Tuning a minibinder against a NUDIX protein

The target is a NUDIX domain-containing protein from Bacillales, possibly a single domain of it: MYPRANTLGLMIKDNCILLEEFEGKHSKGTGLYYRPIGGTIELGERSDVALIREYSEELGVDISINRYMSCIENIFKIDESVGHEITQIYLVDFKDTNLYEKDLFTVTEGNRVSYAMWIEKEDIITGKKILYPDGLTELLRRGFA

The starting design is a 69-residue minibinder: NQKELEQLVIEHRKANDPATARLMRELHQVALNPKHAAAIEAMIEEVKGLDMEAARKLIEETVERLKAQ

The predicted pose of the binder on its target:
Amino acid sequence: MYPRANTLGLMIKDNCILLEEFEGKHSKGTGLYYRPIGGTIELGERSDVALIREYSEELGVDISINRYMSCIENIFKIDESVGHEITQIYLVDFKDTNLYEKDLFTVTEGNRVSYAMWIEKEDIITGKKILYPDGLTELLRRGFA
Amino acid sequence: NQKELEQLVIEHRKANDPATARLMRELHQVALNPKHAAAIEAMIEEVKGLDMEAARKLIEETVERLKAQ
Repeated sequence: MYPRANTLGLMIKDNCILLEEFEGKHSKGTGLYYRPIGGTIELGERSDVALIREYSEELGVDISINRYMSCIENIFKIDESVGHEITQIYLVDFKDTNLYEKDLFTVTEGNRVSYAMWIEKEDIITGKKILYPDGLTELLRRGFA
Repeated sequence: NQKELEQLVIEHRKANDPATARLMRELHQVALNPKHAAAIEAMIEEVKGLDMEAARKLIEETVERLKAQ
């Protein structure tokens, strides 16, 4: 068992970030929580290539990599099991600028469907909406205004 | 049809609560099955004449019925 190599995209529109919405149990409680679009980096795959692939698979859209932002490491527990992720974070843009006009995106992950939507940075920064992974909210506070 | 479903989801998601978020996800999940298309279309049309509470209840009943199939 190894740490999970992960990558996530920060897609920004004005004061909003495109985030996937989840409902259920999470490390800080039960309810709504949010994550950027992305996923596991496969063996032999560069993290930026993986991120482009994940947007294509999950949203059916093409993106461009604007710039590398940071690496975030998370170690956490779920029911006595240790979770460990190393996450590469990129600032990304839609290639089709009409997509910035959409309010709701269907996310497909295997047999499951979820939604992504534009979430106000203020809701994340104030803690009204919970963002994972841990450390990402602080990254937003420091440099993405 | 798909656009109307998305608008319904957007409207109800304004409640910003976990139970409604779960219901909207379950609605979309049953809507993926083509055998449910007619029932989903009928439900979308029927909610147009209802207030938010009544619409939510009809959505709940429809989702529960379709999940049982």

The site lies mostly on target strands, which present acidic E21 and E23, aromatic Y34 and Y115, and nonpolar L32, V113 and M117, with L104 and K129 in loops. The binder faces it with its first two helices and the loop between them. Every structure and binding effect here is computed, not measured.

Mutations always refer to the binder. Each design is made from, and compared with, the best design so far, and its mutations are carried forward only if it improves on it.

Problem. After V9L, I10N and D17E, is the binder predicted to attach better than before?

Solution. No, it is predicted to attach far less well, with no reliable pose. In helix 1, binder V9 rests against target L104 and Y115, and binder I10 against L104, while loop residue D17 only grazes target L32. Leucine may crowd this nonpolar patch and asparagine may be too polar for it, but their effects cannot be separated.

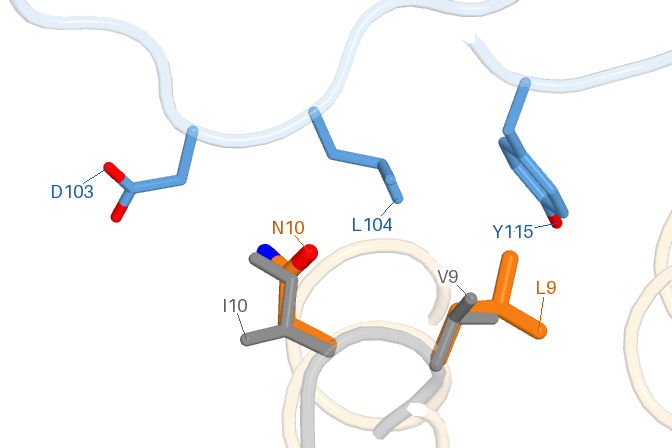
I10N and V9L laid onto the earlier pose near target D103, L104 and Y115, with old side chains gray, new ones orange and target residues blue. Only one of the repeated predictions is pictured each time, with dashes for its possible hydrogen bonds; a bond that most other predictions lack is treated as absent in the text.

Problem. Predict the consequence of A21L for target engagement.

Solution. Probably weaker engagement. Binder A21, in helix 2, only brushes target E21 and L32, and with leucine the model finds no dependable placement. The larger side chain may not fit in this setting, though such light contacts say little.

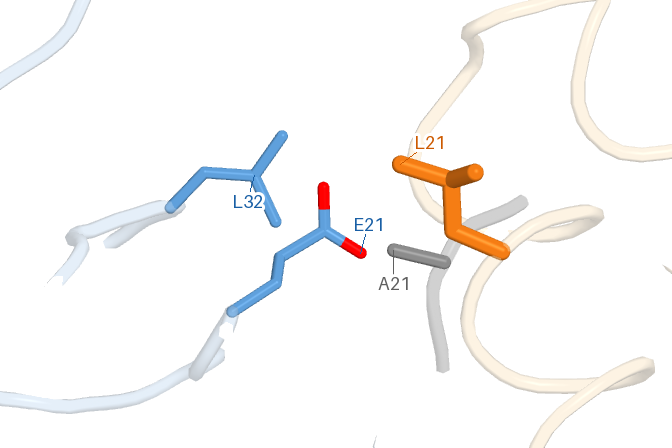
A21L beside target E21 and L32.

Problem. Are R13I, R22Q and Q29L expected to strengthen the binder's hold?

Solution. No, predicted binding gets much weaker, and the pose becomes uncertain. Binder R13 forms a salt bridge with target E21 and lies against M117, binder R22 pairs with target E23, and binder Q29 hydrogen-bonds to the backbone of target N111. The replacements lack the charge or polar group for these bonds, which plausibly costs the binder its register.

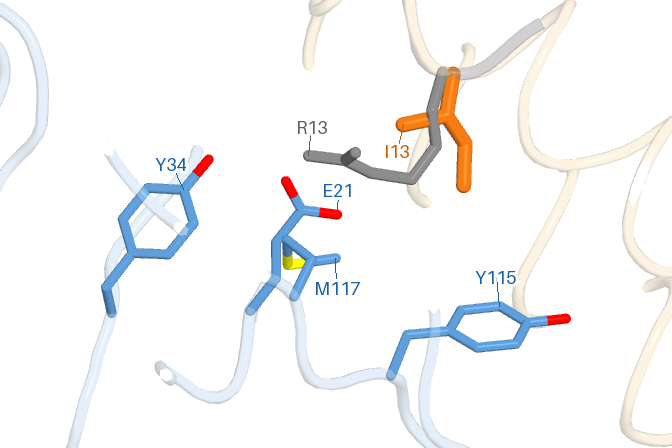
R13I laid onto the earlier pose near target E21, Y34, Y115 and M117.

Problem. What's the likely effect of N16Q with H28V?

Solution. Likely a large loss in binding, with no trustworthy pose. Binder H28, in helix 2, sits against target T106, V113 and Y115, a surface that valine may be too short to cover. Binder N16 lies lightly near target L32, Y34 and K129, and lengthening it could also contribute.

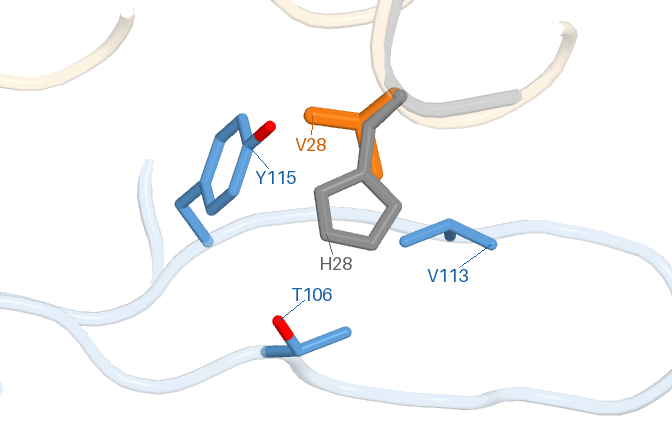
H28V laid onto the earlier pose near target T106, V113 and Y115.

Problem. Would you expect better attachment after R13H, N16I and P18Y?

Solution. No, the model predicts much poorer attachment and cannot place the binder reliably. Histidine is shorter than arginine and mostly neutral, a poor substitute in the salt bridge to target E21. Isoleucine makes the loop greasier, and tyrosine adds bulk where binder P18 meets target E23 and G31. Any of these could be responsible.

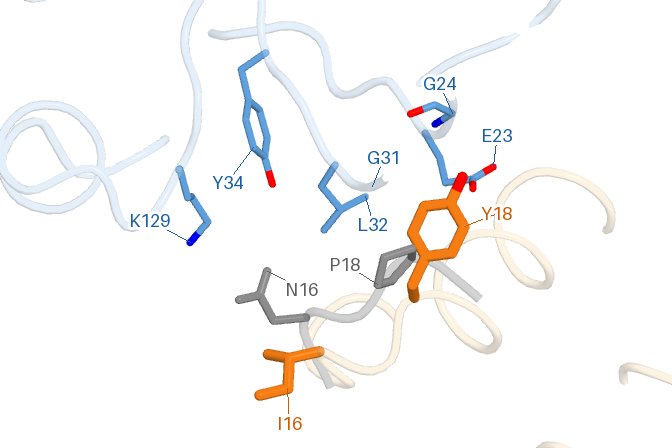
P18Y and N16I laid onto the earlier pose near target E23, G24, G31, L32, Y34 and K129.

Problem. Predict how R22K affects target engagement.

Solution. Probably weaker engagement, with an unsettled pose. Binder R22 both leans on target E23 and forms a salt bridge with it. Lysine keeps the charge but is shorter and offers fewer hydrogen-bond donors, which may matter in this design.

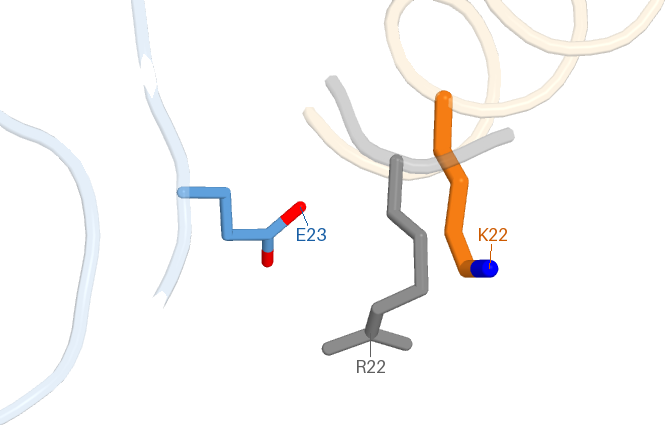
R22K beside target E23.

Problem. Do R22E and Q29N strengthen the predicted hold on the target?

Solution. No, computed binding gets far weaker, and no convincing pose emerges. Glutamate puts a negative charge opposite target E23, so attraction presumably turns to repulsion. Asparagine keeps the amide of binder Q29 but may fall short of the target N111 backbone.

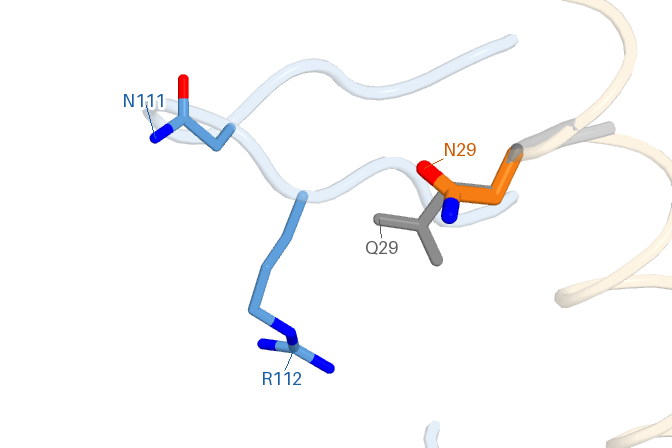
Q29N laid onto the earlier pose near target N111 and R112.

Problem. What's the likely effect of E6D with N16F?

Solution. Likely a large loss in binding, leaving the placement in doubt. Binder E6 hardly reaches target L104, and binder N16 only skims target L32, Y34 and K129, so lost contacts explain little. Aspartate may weaken helix 1, or phenylalanine may crowd the loop.

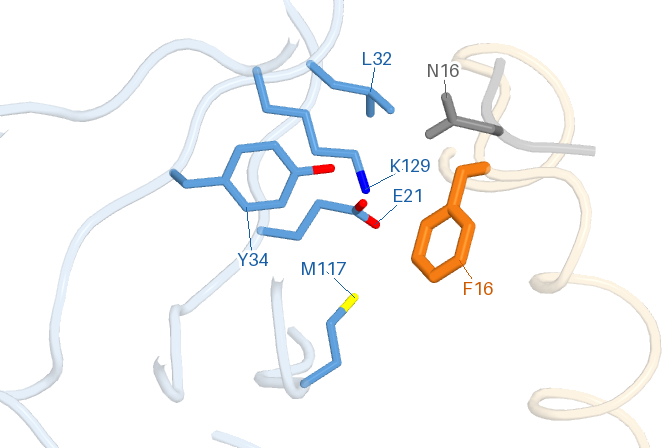
N16F near target E21, L32, Y34, M117 and K129.

Problem. After H12F and R22K, is the binder predicted to attach better?

Solution. Yes, it is predicted to attach far better, and both mutations are kept. Binder K22 still touches target E23 but loses the salt bridge, which binder R25 now makes. Binder P18 trades target E23 for L32.

Since R22K alone is unfavorable, the gain points to H12F, by itself or in combination with lysine. Yet neither histidine nor phenylalanine at this helix 1 position touches the target steadily. Phenylalanine may stabilize the binder's own fold, but the contacts do not establish that.

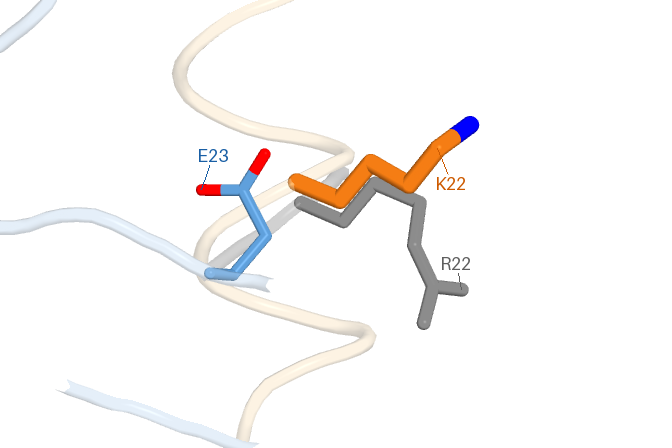
R22K next to target E23.

Problem. Predict the consequence of A21L, R25H and H28F for target engagement.

Solution. Probably stronger engagement, and all three are carried forward. Binder R25 had paired with target E23 and rested on V113 and S114. In a shifted pose, H25 hydrogen-bonds to target E21 and nestles against E21, F22, E23 and L32. Binder F28 lies on target L104 and Y115, replacing histidine's contacts with T106, V113 and Y115 and its bond to the S114 backbone. Binder L21 only grazes target L32 and K129.

Elsewhere, binder N16 gains a hydrogen bond to target D123 and binder I10 reaches D103, while binder V9 leaves L104 and Y115 and binder P18 leaves G31. A compact polar ring by the glutamates and a nonpolar ring by the tyrosine make chemical sense, but no single mutation can take the credit. A21L, unfavorable alone in the starting design, is at least tolerated here.

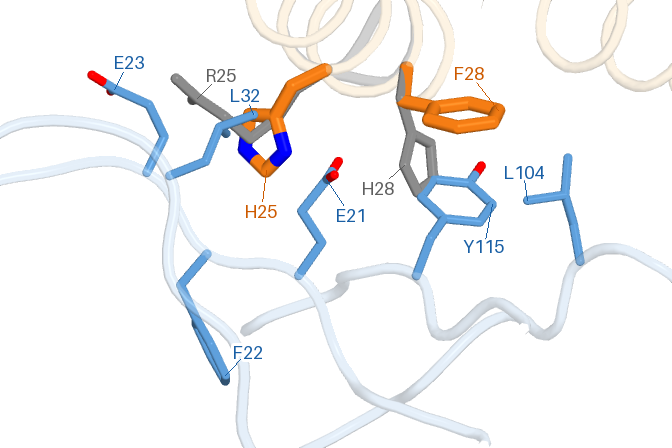
R25H and H28F near target E21, F22, E23, L32, L104 and Y115, with the old binder laid onto the new pose.

Problem. Are R13Y, N16D and H25W expected to strengthen binding?

Solution. No, predicted binding gets much weaker, with no credible pose. Tyrosine cannot keep binder R13's salt bridge to target E21. Binder N16 now hydrogen-bonds to target D123 and K129, and aspartate could repel the former. Tryptophan may be too large for the space binder H25 fills.

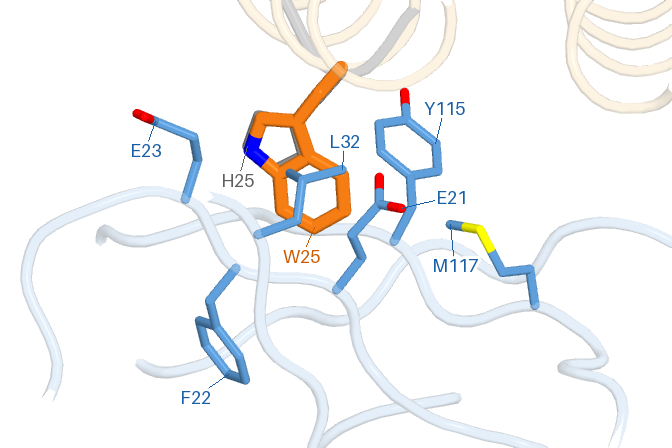
H25W laid onto the earlier pose near target E21, F22, E23, L32, Y115 and M117.

Problem. What's the likely effect of I10N with H25L?

Solution. Likely a large loss in binding, and the pose is no longer secure. Asparagine offers less nonpolar surface where binder I10 meets target D103 and L104, while leucine cannot make binder H25's hydrogen bond to target E21. Both designs containing I10N fare badly, though neither isolates it.

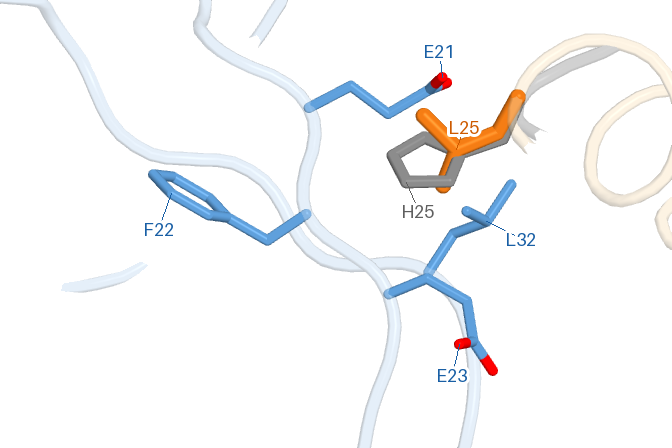
H25L laid onto the earlier pose near target E21, F22, E23 and L32.

Problem. Would you expect better attachment after L21V, H25Y and F28V?

Solution. No, attachment is predicted to be far poorer, with no well-defined placement. Tyrosine's hydroxyl sits farther out than histidine's nitrogens and may miss target E21. Valine at binder position 28 gives up the ring lying on target L104 and Y115. Position 21 has little contact to lose, although valine suits a helix less well than leucine.

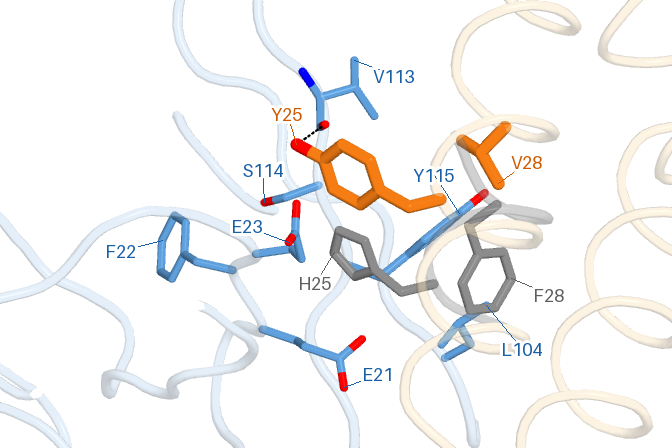
H25Y and F28V near target E21, F22, E23, L104, V113, S114 and Y115.

Problem. Predict what K22R and L32N do to target engagement.

Solution. Probably weaker engagement, even though binder R22 regains its salt bridge to target E23. Binder L32, in helix 2, touches target V113 and Y115, whereas N32 keeps only V113. The pose shifts: binder Q2 and E6 hydrogen-bond to target T106 and binder V9 returns to L104, but binder I10 leaves D103 and binder N16 loses its bonds to D123 and K129. Those losses may outweigh the gains.

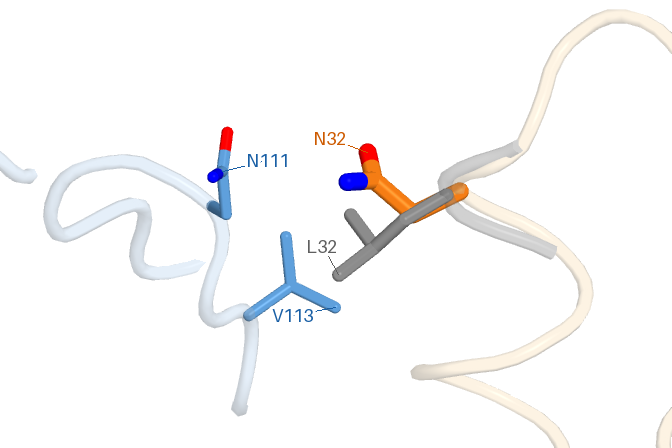
L32N near target N111 and V113, with the old binder laid onto the new pose.

Problem. Does L32I strengthen the predicted hold on the target?

Solution. No, computed binding gets far weaker. Binder I32 keeps target V113 but loses Y115, and the pose shifts with the same gains and losses elsewhere as in the previous design, including the broken bonds of binder N16. One mutation is enough to cause this, perhaps because isoleucine branches close to the backbone and changes how helix 2 sits.

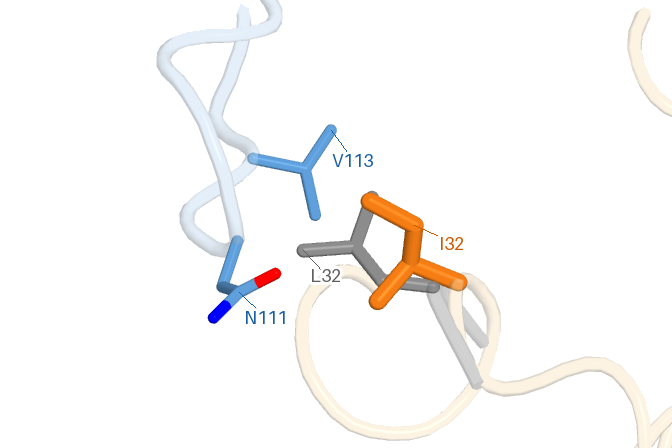
L32I near target N111 and V113, with the old binder laid onto the new pose.

Problem. What's the likely effect of L32Q?

Solution. Likely a gain in binding, and the mutation is kept. Binder Q32 also retains only target V113, so losing Y115 cannot by itself explain the asparagine and isoleucine results. This time the pose holds, binder V9 regains target L104 and Y115, and binder R13 adds a hydrogen bond to Y115. Glutamine's longer, flexible chain may rest on V113 while letting helix 1 settle closer.

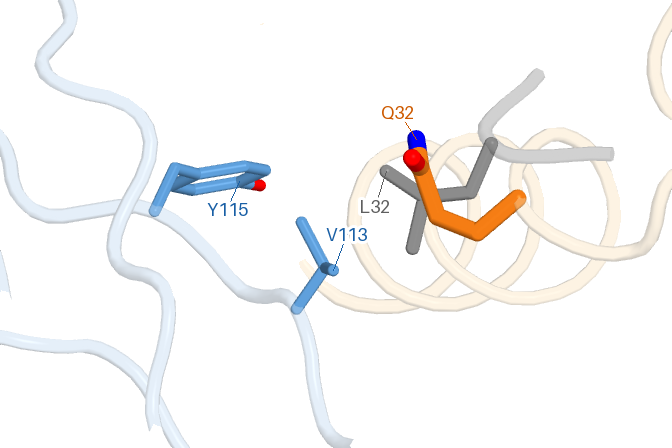
L32Q beside target V113 and Y115.

Problem. After E6R, R13Y and Q32E, is the binder predicted to attach better?

Solution. No, it is predicted to attach far less well, without a reliable pose. Binder E6 touches target L104 and hydrogen-bonds to T106, an arrangement arginine may disrupt. Tyrosine removes binder R13's salt bridge to target E21 and may disturb its contacts with Y115 and M117. Glutamate at binder position 32 sets a charge against nonpolar target V113. The blame cannot be divided.

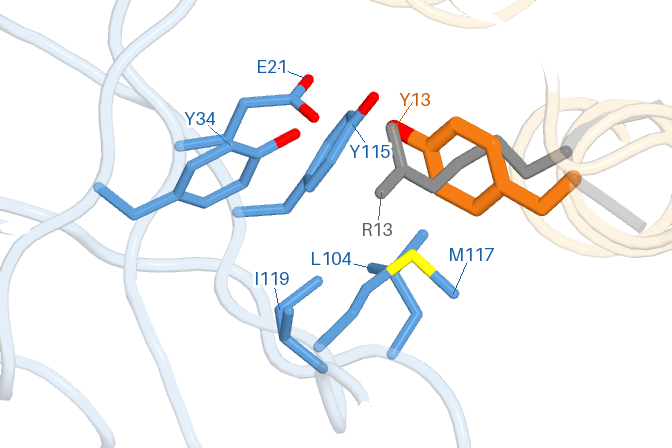
R13Y laid onto the earlier pose near target E21, Y34, L104, Y115, M117 and I119.

The best design overall carries H12F, A21L, R22K, R25H, H28F and L32Q. It is predicted to bind far better than the start, with a confidently modelled interface.

Its sequence is: NQKELEQLVIEFRKANDPATLKLMHELFQVAQNPKHAAAIEAMIEEVKGLDMEAARKLIEETVERLKAQ

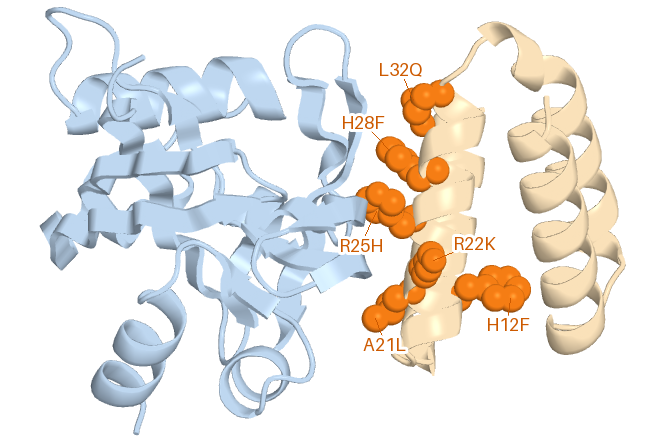
The final complex, with the target pale blue, the binder pale orange and side chains that differ from the start as orange spheres.

The predictions favor a binder that answers target E21 with a long positive side chain at position 13 and a compact hydrogen-bonding ring at 25. They favor nonpolar cover for target L104 and Y115 from binder V9, I10 and F28. Around these, binder E6 bonds to target T106, binder N16 to D123 and K129, and binder Q29 to the V113 backbone, while binder K22 rests on E23. Flexible glutamine suits binder position 32, and phenylalanine at 12 appears to help without steady target contact.

The predictions disfavor isoleucine at binder position 32, and every design that replaces R13, N16 or H25, shrinks position 28 to valine, or puts asparagine at 10 or glutamate at 22. Those latter warnings come from combined mutations, so each is tentative. An added salt bridge is no guarantee of a predicted gain, and a mutation that loses alone may still belong in a favorable combination.